Computed single-round variants of a nanobody against the ribosomal protein bS6c

The target was bS6c, a protein of the small ribosomal subunit, from the alga Phaeocystis; the chain used here may be one domain of it. The binder was a nanobody of 126 residues. Every structure and every binding outcome described below came from a structure prediction model, and none was measured at the bench. Both chains are numbered sequentially from their first residue, so the nanobody numbers follow no antibody scheme.

Target sequence: MRKELELYEIILLLDPNLIDNEVNNKIEFYQEFLMGKGSKVMVQNQGRKGLSYAIKKFEAANFIQIVFLGNGKLINLLNSTIRRDERVLRHIVTKLNKTF

Starting nanobody sequence: QVQLQESGGGLVMTGGSLRLSCAVSGRTDSIFLYAWFRQAPGKEREFVSGMINGSTFIYSADSVKDRFTISRDKTKNTVYLQMNSLKPEDTAVYYCAASQKADLDYPRREEDFKYWGQGTQVTVSS

Predicted structure:
Amino acid sequence: MRKELELYEIILLLDPNLIDNEVNNKIEFYQEFLMGKGSKVMVQNQGRKGLSYAIKKFEAANFIQIVFLGNGKLINLLNSTIRRDERVLRHIVTKLNKTF
Amino acid sequence: QVQLQESGGGLVMTGGSLRLSCAVSGRTDSIFLYAWFRQAPGKEREFVSGMINGSTFIYSADSVKDRFTISRDKTKNTVYLQMNSLKPEDTAVYYCAASQKADLDYPRREEDFKYWGQGTQVTVSS
């Protein structure tokens, strides 16, 4: 049986020292990663924002918001990929809604 | 069923600001998107701004993206459109809309939305 796809949101906090082209390349990478696994994706670059406390000695980050369809297997693959990416300072995954 | 009711329209001078409200009632837990549309006299209804329910994800028409902000107060079940730096070309009837379909293609067409309010008039004078 196929598992139902659910709606997820991920916020990526990227290295604030990335220039615009490098940020766009990261956006494309994660977008293509998710779409390559059969997901549908919407992405918003929320820009560079200050942090309320430092993360890995950075006081700001580039905030990328991604909404996608997925399941637990895709989330595990995504988490593994993100943990290997030194340019991602932190990420937050939230399940938005159950079924539409 | 979902019901939408707009308020807050009126007459405002060029360069001014106005905040529209959309009271939402009914089965709101199943809504995926909220949006604002507008229709100027003699023109087709056009997308203004949208948001994913339960998220800060918003997207807007290029003509308003730096001036208008959609938001929602979950406690009041109310969707807002904050309109700043208003221009005469913003004069229109503004409609609140909602959709339960989770299409991730940046929905912005009238047919993408099932529920509609009756509209509120905004008039921007010089």

In its modelled pose, the starting design lay across target strands that presented a mostly greasy patch (L7, M42, V43, V67 and F68) edged with polar and charged residues (E9, K40, Q44 and Q65). From CDR2 of the binder, F57 packed on target M42, V43, Q44, Q65 and V67, and I52 packed on M42 and V67. Around them, the side chains of S55 and T56 hydrogen-bonded to target E9 and Q65 respectively, while the backbone of I58 bonded to Q44. From CDR3, L104 covered L7, K40, M42, V67 and F68, and Y106 packed on M42 and bonded to the backbone of V43. CDR1 contributed F32, which packed on L7. This was the first working design, and each variant was compared with the working design of its moment.

1. The first variant combined F57H+Y106M, one swap in CDR2 and one in CDR3. It was predicted to diminish binding greatly, and the working design stayed as it was. F57 had packed on five target residues, and Y106 had both packed on M42 and bonded to the backbone of V43. With H57 and M106 in place, the model found no placement it could trust. Exchanging phenylalanine for the more polar histidine may have weakened the hold on the greasy patch, but the pair was not separated.

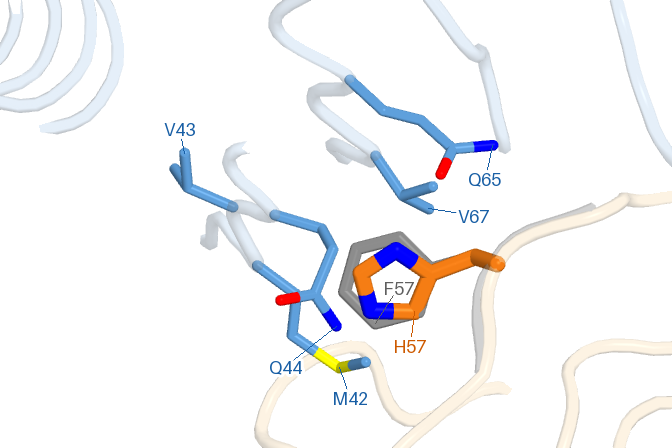
Close-up of F57H, with the old side chain in gray, the new one in orange and target residues M42, V43, Q44, Q65 and V67 in blue. These views use one predicted model apiece and draw its polar contacts as dashes; the description keeps to bonds found in a majority of the models.

2. The next variant carried D29L alone, in CDR1. Predicted affinity was essentially unchanged, so the swap was not carried forward. D29 had made no steady contact with the target. L29 gained a hydrogen bond from its backbone to target T99, a bond that does not depend directly on the leucine side chain. The extra contact brought no visible benefit.

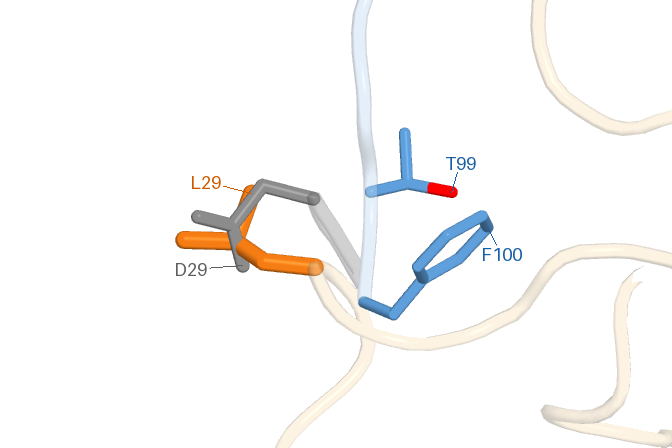
Close-up of D29L, with target residues T99 and F100.

3. Three swaps were then made together, D29F+N53T+D105Y, one in each CDR. The modelled interaction became much weaker, and the working design was kept. Beforehand, D29 and N53 had no steady target contact, and D105 only grazed M42. Afterwards the model no longer gave a dependable pose. So few contacts were at stake that they do not explain the size of the loss, nor do they show which swap was responsible.

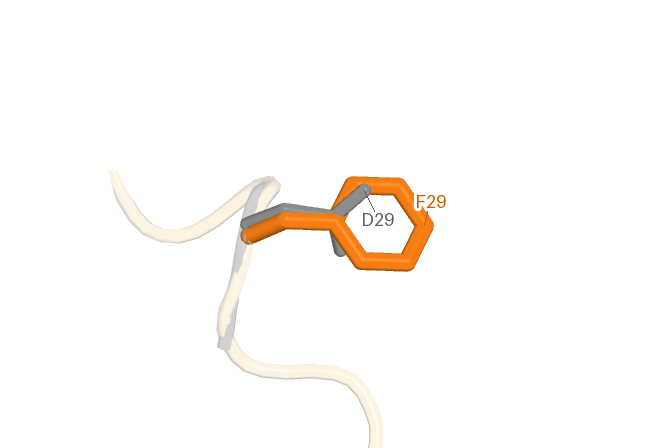
Close-up of D29F, laid onto the pose of the earlier design.

4. Y34V was tested alone, at a CDR1 position that had no steady contact with the target. It gave a predicted gain, and V34 was carried forward in the new working design. The valine packed on target F100. Nearby, V24 also packed on F100, while the backbones of T28 and I31 formed hydrogen bonds with the backbones of F100 and K98. A plausible reason is that a smaller, wholly nonpolar side chain suited the neighbourhood of the F100 ring better than tyrosine did.

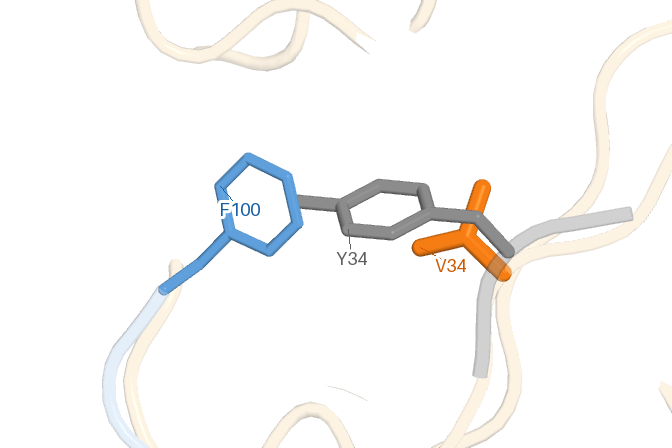
Close-up of Y34V, with target residue F100.

5. The variant D29S+N53A+K101N followed, built on the design with V34. Predicted affinity decreased plainly, and none of the three swaps was kept. In the working design, the side chain of N53 had bonded to the backbones of target N97 and K98 and packed on F100; A53 kept only the packing. S29 gained a backbone bond with T99, whereas position 101 had no steady contact before or after. Elsewhere, S55 lost its bond to Q65 and L104 its packing on L69. Alanine cannot replace the polar contacts of asparagine, which may have contributed, though the swaps were not tested apart.

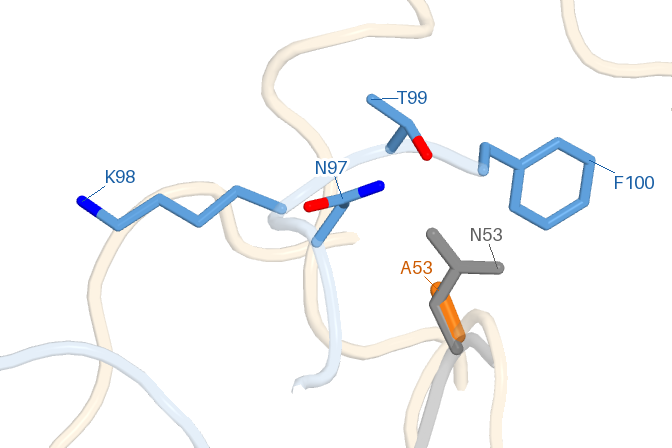
Close-up of N53A, with target residues N97, K98, T99 and F100.

6. I31P+S55G changed one residue in CDR1 and one in CDR2. The result was a large predicted loss, and the working design stood. I31 had shared a backbone hydrogen bond with K98 and packed on F100. S55 had bonded through its side chain to E9 and Q65 and packed on L96. Neither new residue could be placed with confidence. Proline lacks the backbone hydrogen that other residues offer, and glycine has no hydroxyl, so either swap could have removed polar contacts; the variant cannot say which mattered more.

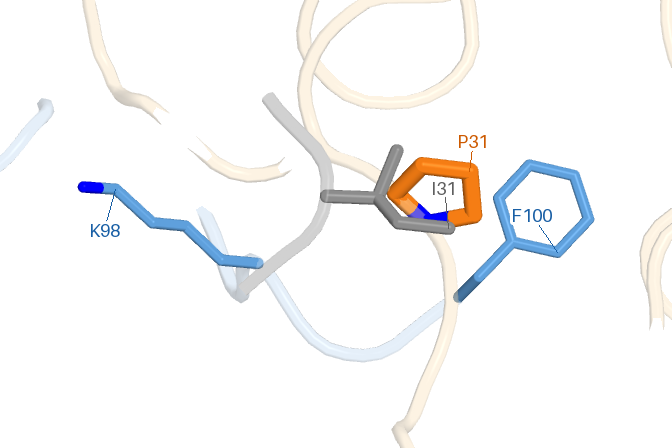
Close-up of I31P, laid onto the pose of the earlier design, with target residues K98 and F100.

7. Three CDR3 swaps came next, K101N+D103N+Y106R. Together they were predicted to boost binding, and all three entered the working design. Positions 101 and 103 touched nothing steadily before or after. Y106 gave up its packing on M42 and its bond to the backbone of V43, and R106 made no steady contact in their place. Meanwhile A102 came to pack on L69 and P107 on M42, as L104 let go of L69. These exchanges do not clearly explain the gain, and the credit cannot be divided among the three.

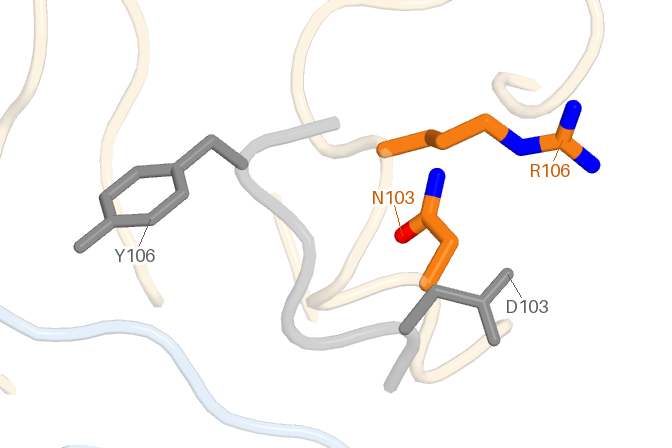
Close-up of Y106R and D103N, with the old binder laid onto the new pose.

8. D29S was now tried by itself. Predicted affinity held level, and D29 was retained. The aspartate had brushed against K98 and T99, and the serine brushed only K98. Around it, the backbone bonds of T28 with F100 and I31 with K98 disappeared, as did the packing of I31 on F100. In return, T28 packed on F100 and N53 on K98. The new contacts may have offset the old ones.

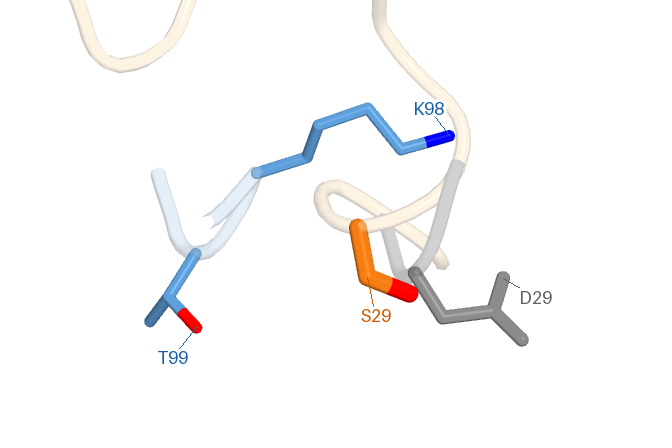
Close-up of D29S, with target residues K98 and T99.

9. The pair D29T+S30Y altered two neighbours in CDR1. The modelled interaction was neither stronger nor weaker to any meaningful degree, so neither swap was adopted. T29 had the same marginal contact with K98 and T99 as D29. Y30 packed on K98 and shared a backbone hydrogen bond with it, where S30 had only grazed that residue, and F32 also came to pack on K98. More contact with this lysine brought no predicted advantage.

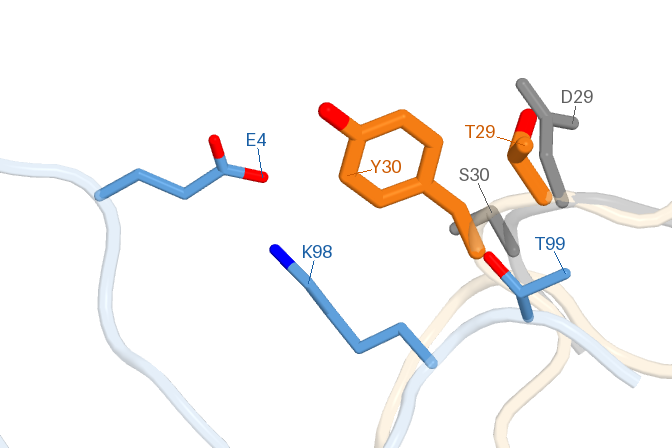
Close-up of S30Y and D29T, with target residues E4, K98 and T99.

10. S55Y was a single swap in CDR2. It caused a large predicted loss and was set aside. S55 had bonded to E9 and Q65 and packed on L96. Y55 kept L96 and added packing on L7 and K98, but both side-chain bonds were gone and the whole pose shifted. I52 then packed on L7 and the backbone of G54 bonded to T99, while V24 lost F100 and the backbone bonds of T28 and I31 broke. The bulk of tyrosine probably did not fit where a small serine had sat.

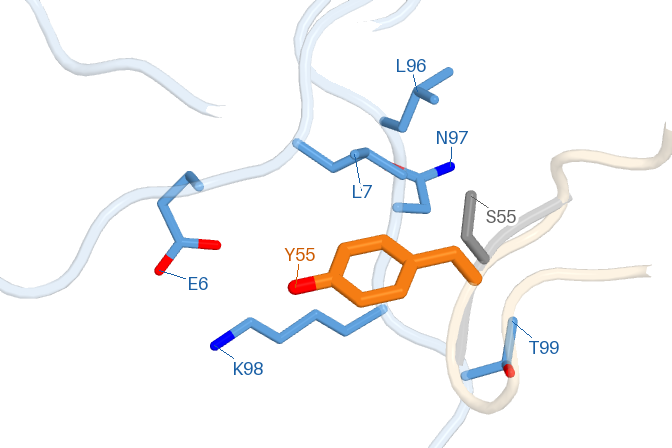
Close-up of S55Y, with the old binder laid onto the new pose and target residues E6, L7, L96, N97, K98 and T99.

11. I58T replaced a greasy CDR2 residue with a polar one. Predicted binding was about the same, and I58 remained. The single contact at this position, a hydrogen bond from the binder's backbone to target Q44, was present with either residue. Since the side chain took no part in that bond, its identity may matter little here.

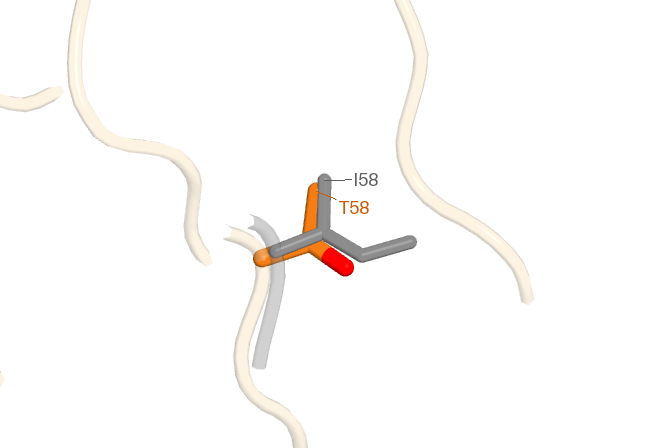
Close-up of I58T.

12. F57N changed the central CDR2 phenylalanine and nothing else. Binding was predicted to fall sharply, and F57 was kept. The phenylalanine had packed on M42, V43, Q44, Q65 and V67; with N57 the model could not settle on a pose. Asparagine is smaller and polar, so it was probably unable to cover the greasy part of this surface.

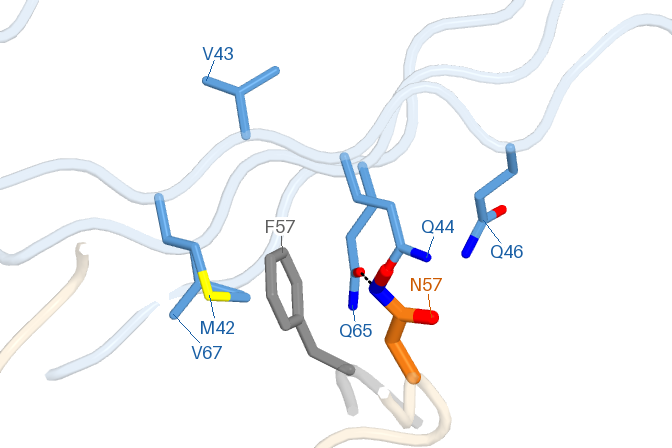
Close-up of F57N, with target residues M42, V43, Q44, Q46, Q65 and V67.

13. F32T+S99D joined a CDR1 swap to one in CDR3. This variant showed a predicted gain, and T32 and D99 were both carried forward. F32 had packed on target L7; T32 packed on L7 and also on K98. Position 99 had no steady contact either way. The smaller threonine may have sat more easily between a greasy residue and a charged one, but a contribution from D99 cannot be excluded.

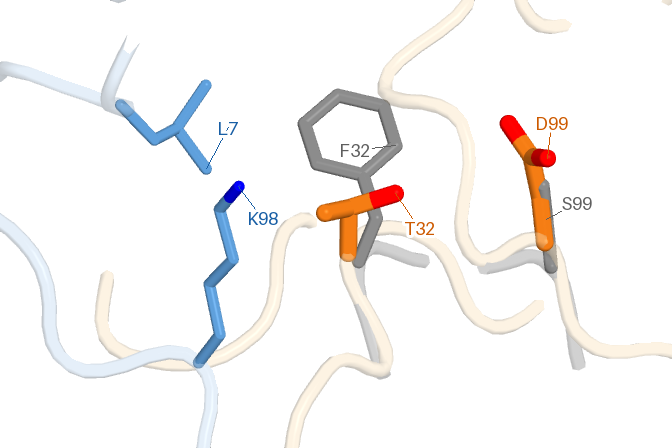
Close-up of F32T and S99D, with target residues L7 and K98.

14. F57K+P107R placed a positive charge at each of two contact positions. The modelled interaction weakened severely, and the working design was unchanged. F57 had held its five-residue patch and P107 had packed on M42, but neither K57 nor R107 could be located reliably. A charged lysine is poorly suited to a greasy patch, which is a likely part of the cause, although the effect of P107R was not isolated.

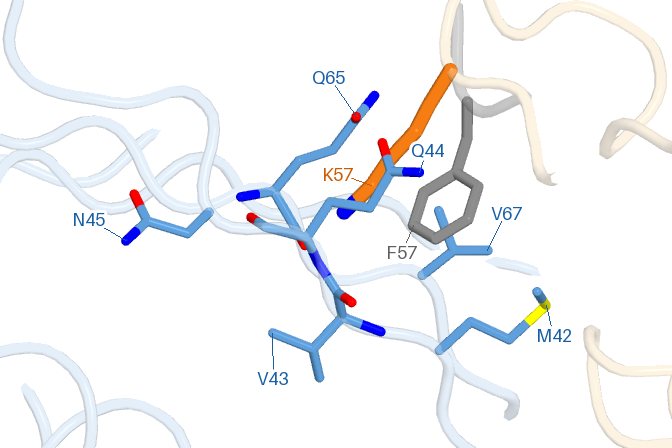
Close-up of F57K, laid onto the pose of the earlier design, with target residues M42, V43, Q44, N45, Q65 and V67.

15. D105S was a lone swap in CDR3. Predicted affinity dropped by a large margin, and D105 stayed. In the working design this aspartate packed on target K40 and formed a salt bridge with it. S105 made no steady contact, and A102 also lost its packing on L69. Serine carries no charge to pair with the lysine, which probably accounts for much of the loss.

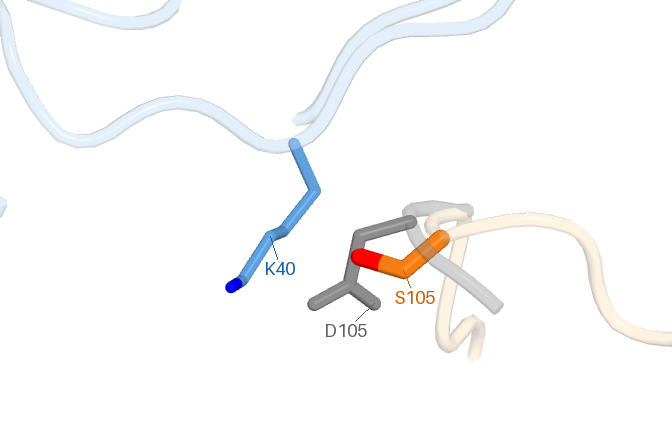
Close-up of D105S, with target residue K40.

16. D29S+N53A+I58T brought together three positions in CDR1 and CDR2. The predicted outcome was level with the working design, and no swap was taken up. N53 had bonded to the backbone of K98 and packed on F100, whereas A53 only grazed L96, N97 and F100. S29 still brushed K98, and the backbone bond from position 58 to Q44 survived. T28 exchanged its backbone bond with F100 for packing on it, and A102 gained L7. These gains may have compensated for the contacts lost at position 53.

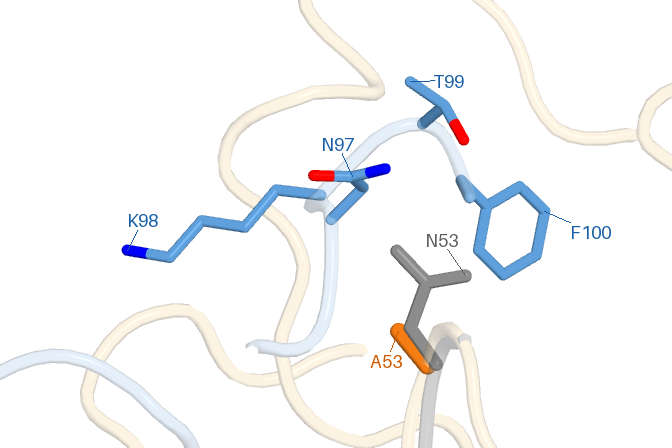
Close-up of N53A, with target residues N97, K98, T99 and F100.

17. T32D+F57Y+L104W changed a contact residue in each CDR. It was predicted to diminish binding greatly, and all three swaps were dropped. D32 kept L7 and K98 and added a salt bridge with K98, and Y57 touched the same five residues as F57. W104, however, lost the packing on V41 and F68 that L104 had made, and D105 no longer packed on K40. The bulkier tryptophan may have fitted less well, but the swaps were not separated.

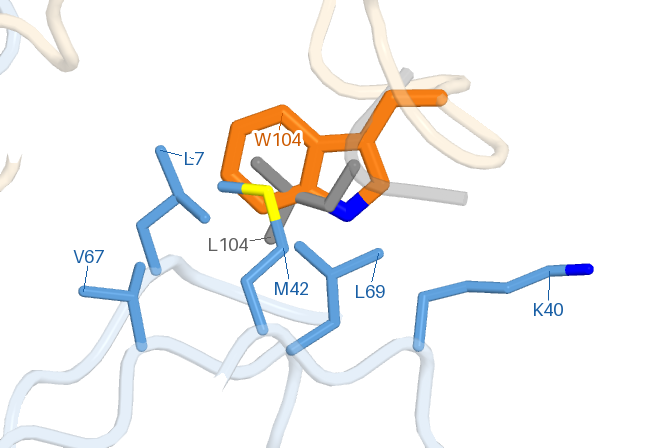
Close-up of L104W, with the old binder laid onto the new pose and target residues L7, K40, M42, V67 and L69.

18. D29Y+T56V paired a CDR1 swap with one in CDR2. A large predicted loss followed, and the working design was retained. D29 had only brushed K98 and T99, while the side chain of T56 had bonded to Q65. The variant gave no pose the model could support. Valine cannot make a side-chain hydrogen bond, a possible cause, though D29Y may have contributed as well.

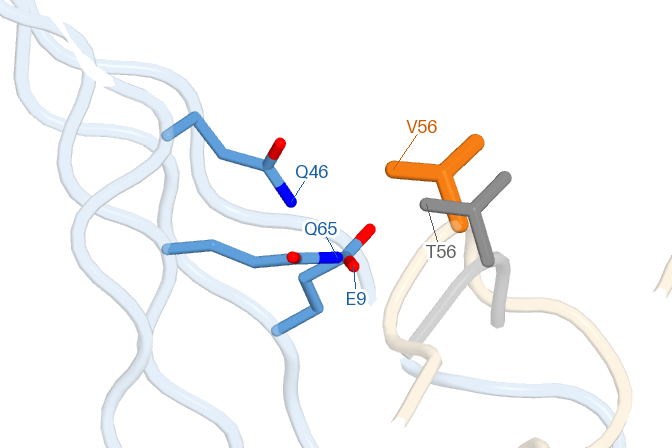
Close-up of T56V, with target residues E9, Q46 and Q65.

The best design overall was therefore the variant from paragraph 13, which carried F32T, Y34V, S99D, K101N, D103N and Y106R. Its predicted binding was far better than that of the starting design, and its interface was modelled with confidence.

Final nanobody sequence: QVQLQESGGGLVMTGGSLRLSCAVSGRTDSITLVAWFRQAPGKEREFVSGMINGSTFIYSADSVKDRFTISRDKTKNTVYLQMNSLKPEDTAVYYCAADQNANLDRPRREEDFKYWGQGTQVTVSS

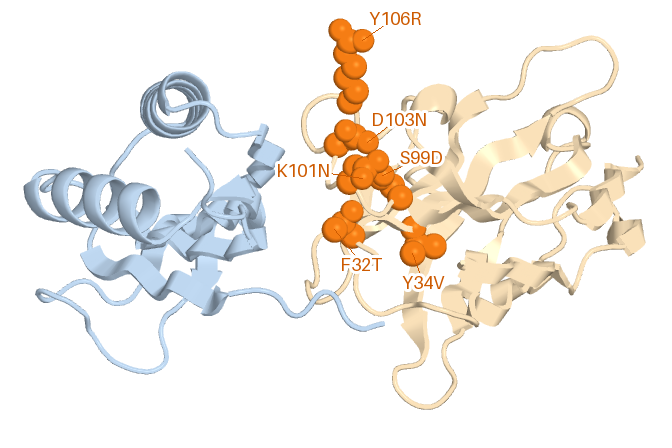
The whole final complex, with the target in pale blue, the binder in pale orange and the side chains that differ from the start as orange spheres.

Taken together, the predictions favor a binder that sets a greasy core on the target strands and surrounds it with well-placed polar contacts. Position 57 carried the centre, on M42, V43, Q44, Q65 and V67. It appears to need phenylalanine: asparagine alone was very costly, and the variants with histidine, lysine or tyrosine fared just as badly, though each included other swaps. L104 covered the neighbouring greasy residues, and leucine is the safer choice there, with the evidence against tryptophan coming only from a combination.

At the edges, the predictions favor a small serine at position 55, facing E9 and Q65, and an aspartate at 105, paired with K40. Threonine at 56, bonded to Q65, is worth keeping, on less certain evidence. Near the target's end, a compact nonpolar valine at 34 suited F100, the clearest gain from a single swap. Threonine at 32 and the CDR3 swaps at 99, 101, 103 and 106 came with gains only in groups, so their separate worth is unknown.

Positions 29 and 58 tolerated several residues, although the aromatic swaps at 29 appeared only in variants that lost heavily. What the predictions advise against is polarity or charge at 57, bulk at 55 and loss of the negative charge at 105. They also caution against counting contacts alone, since added contacts with K98 or T99 did not reliably improve predicted binding.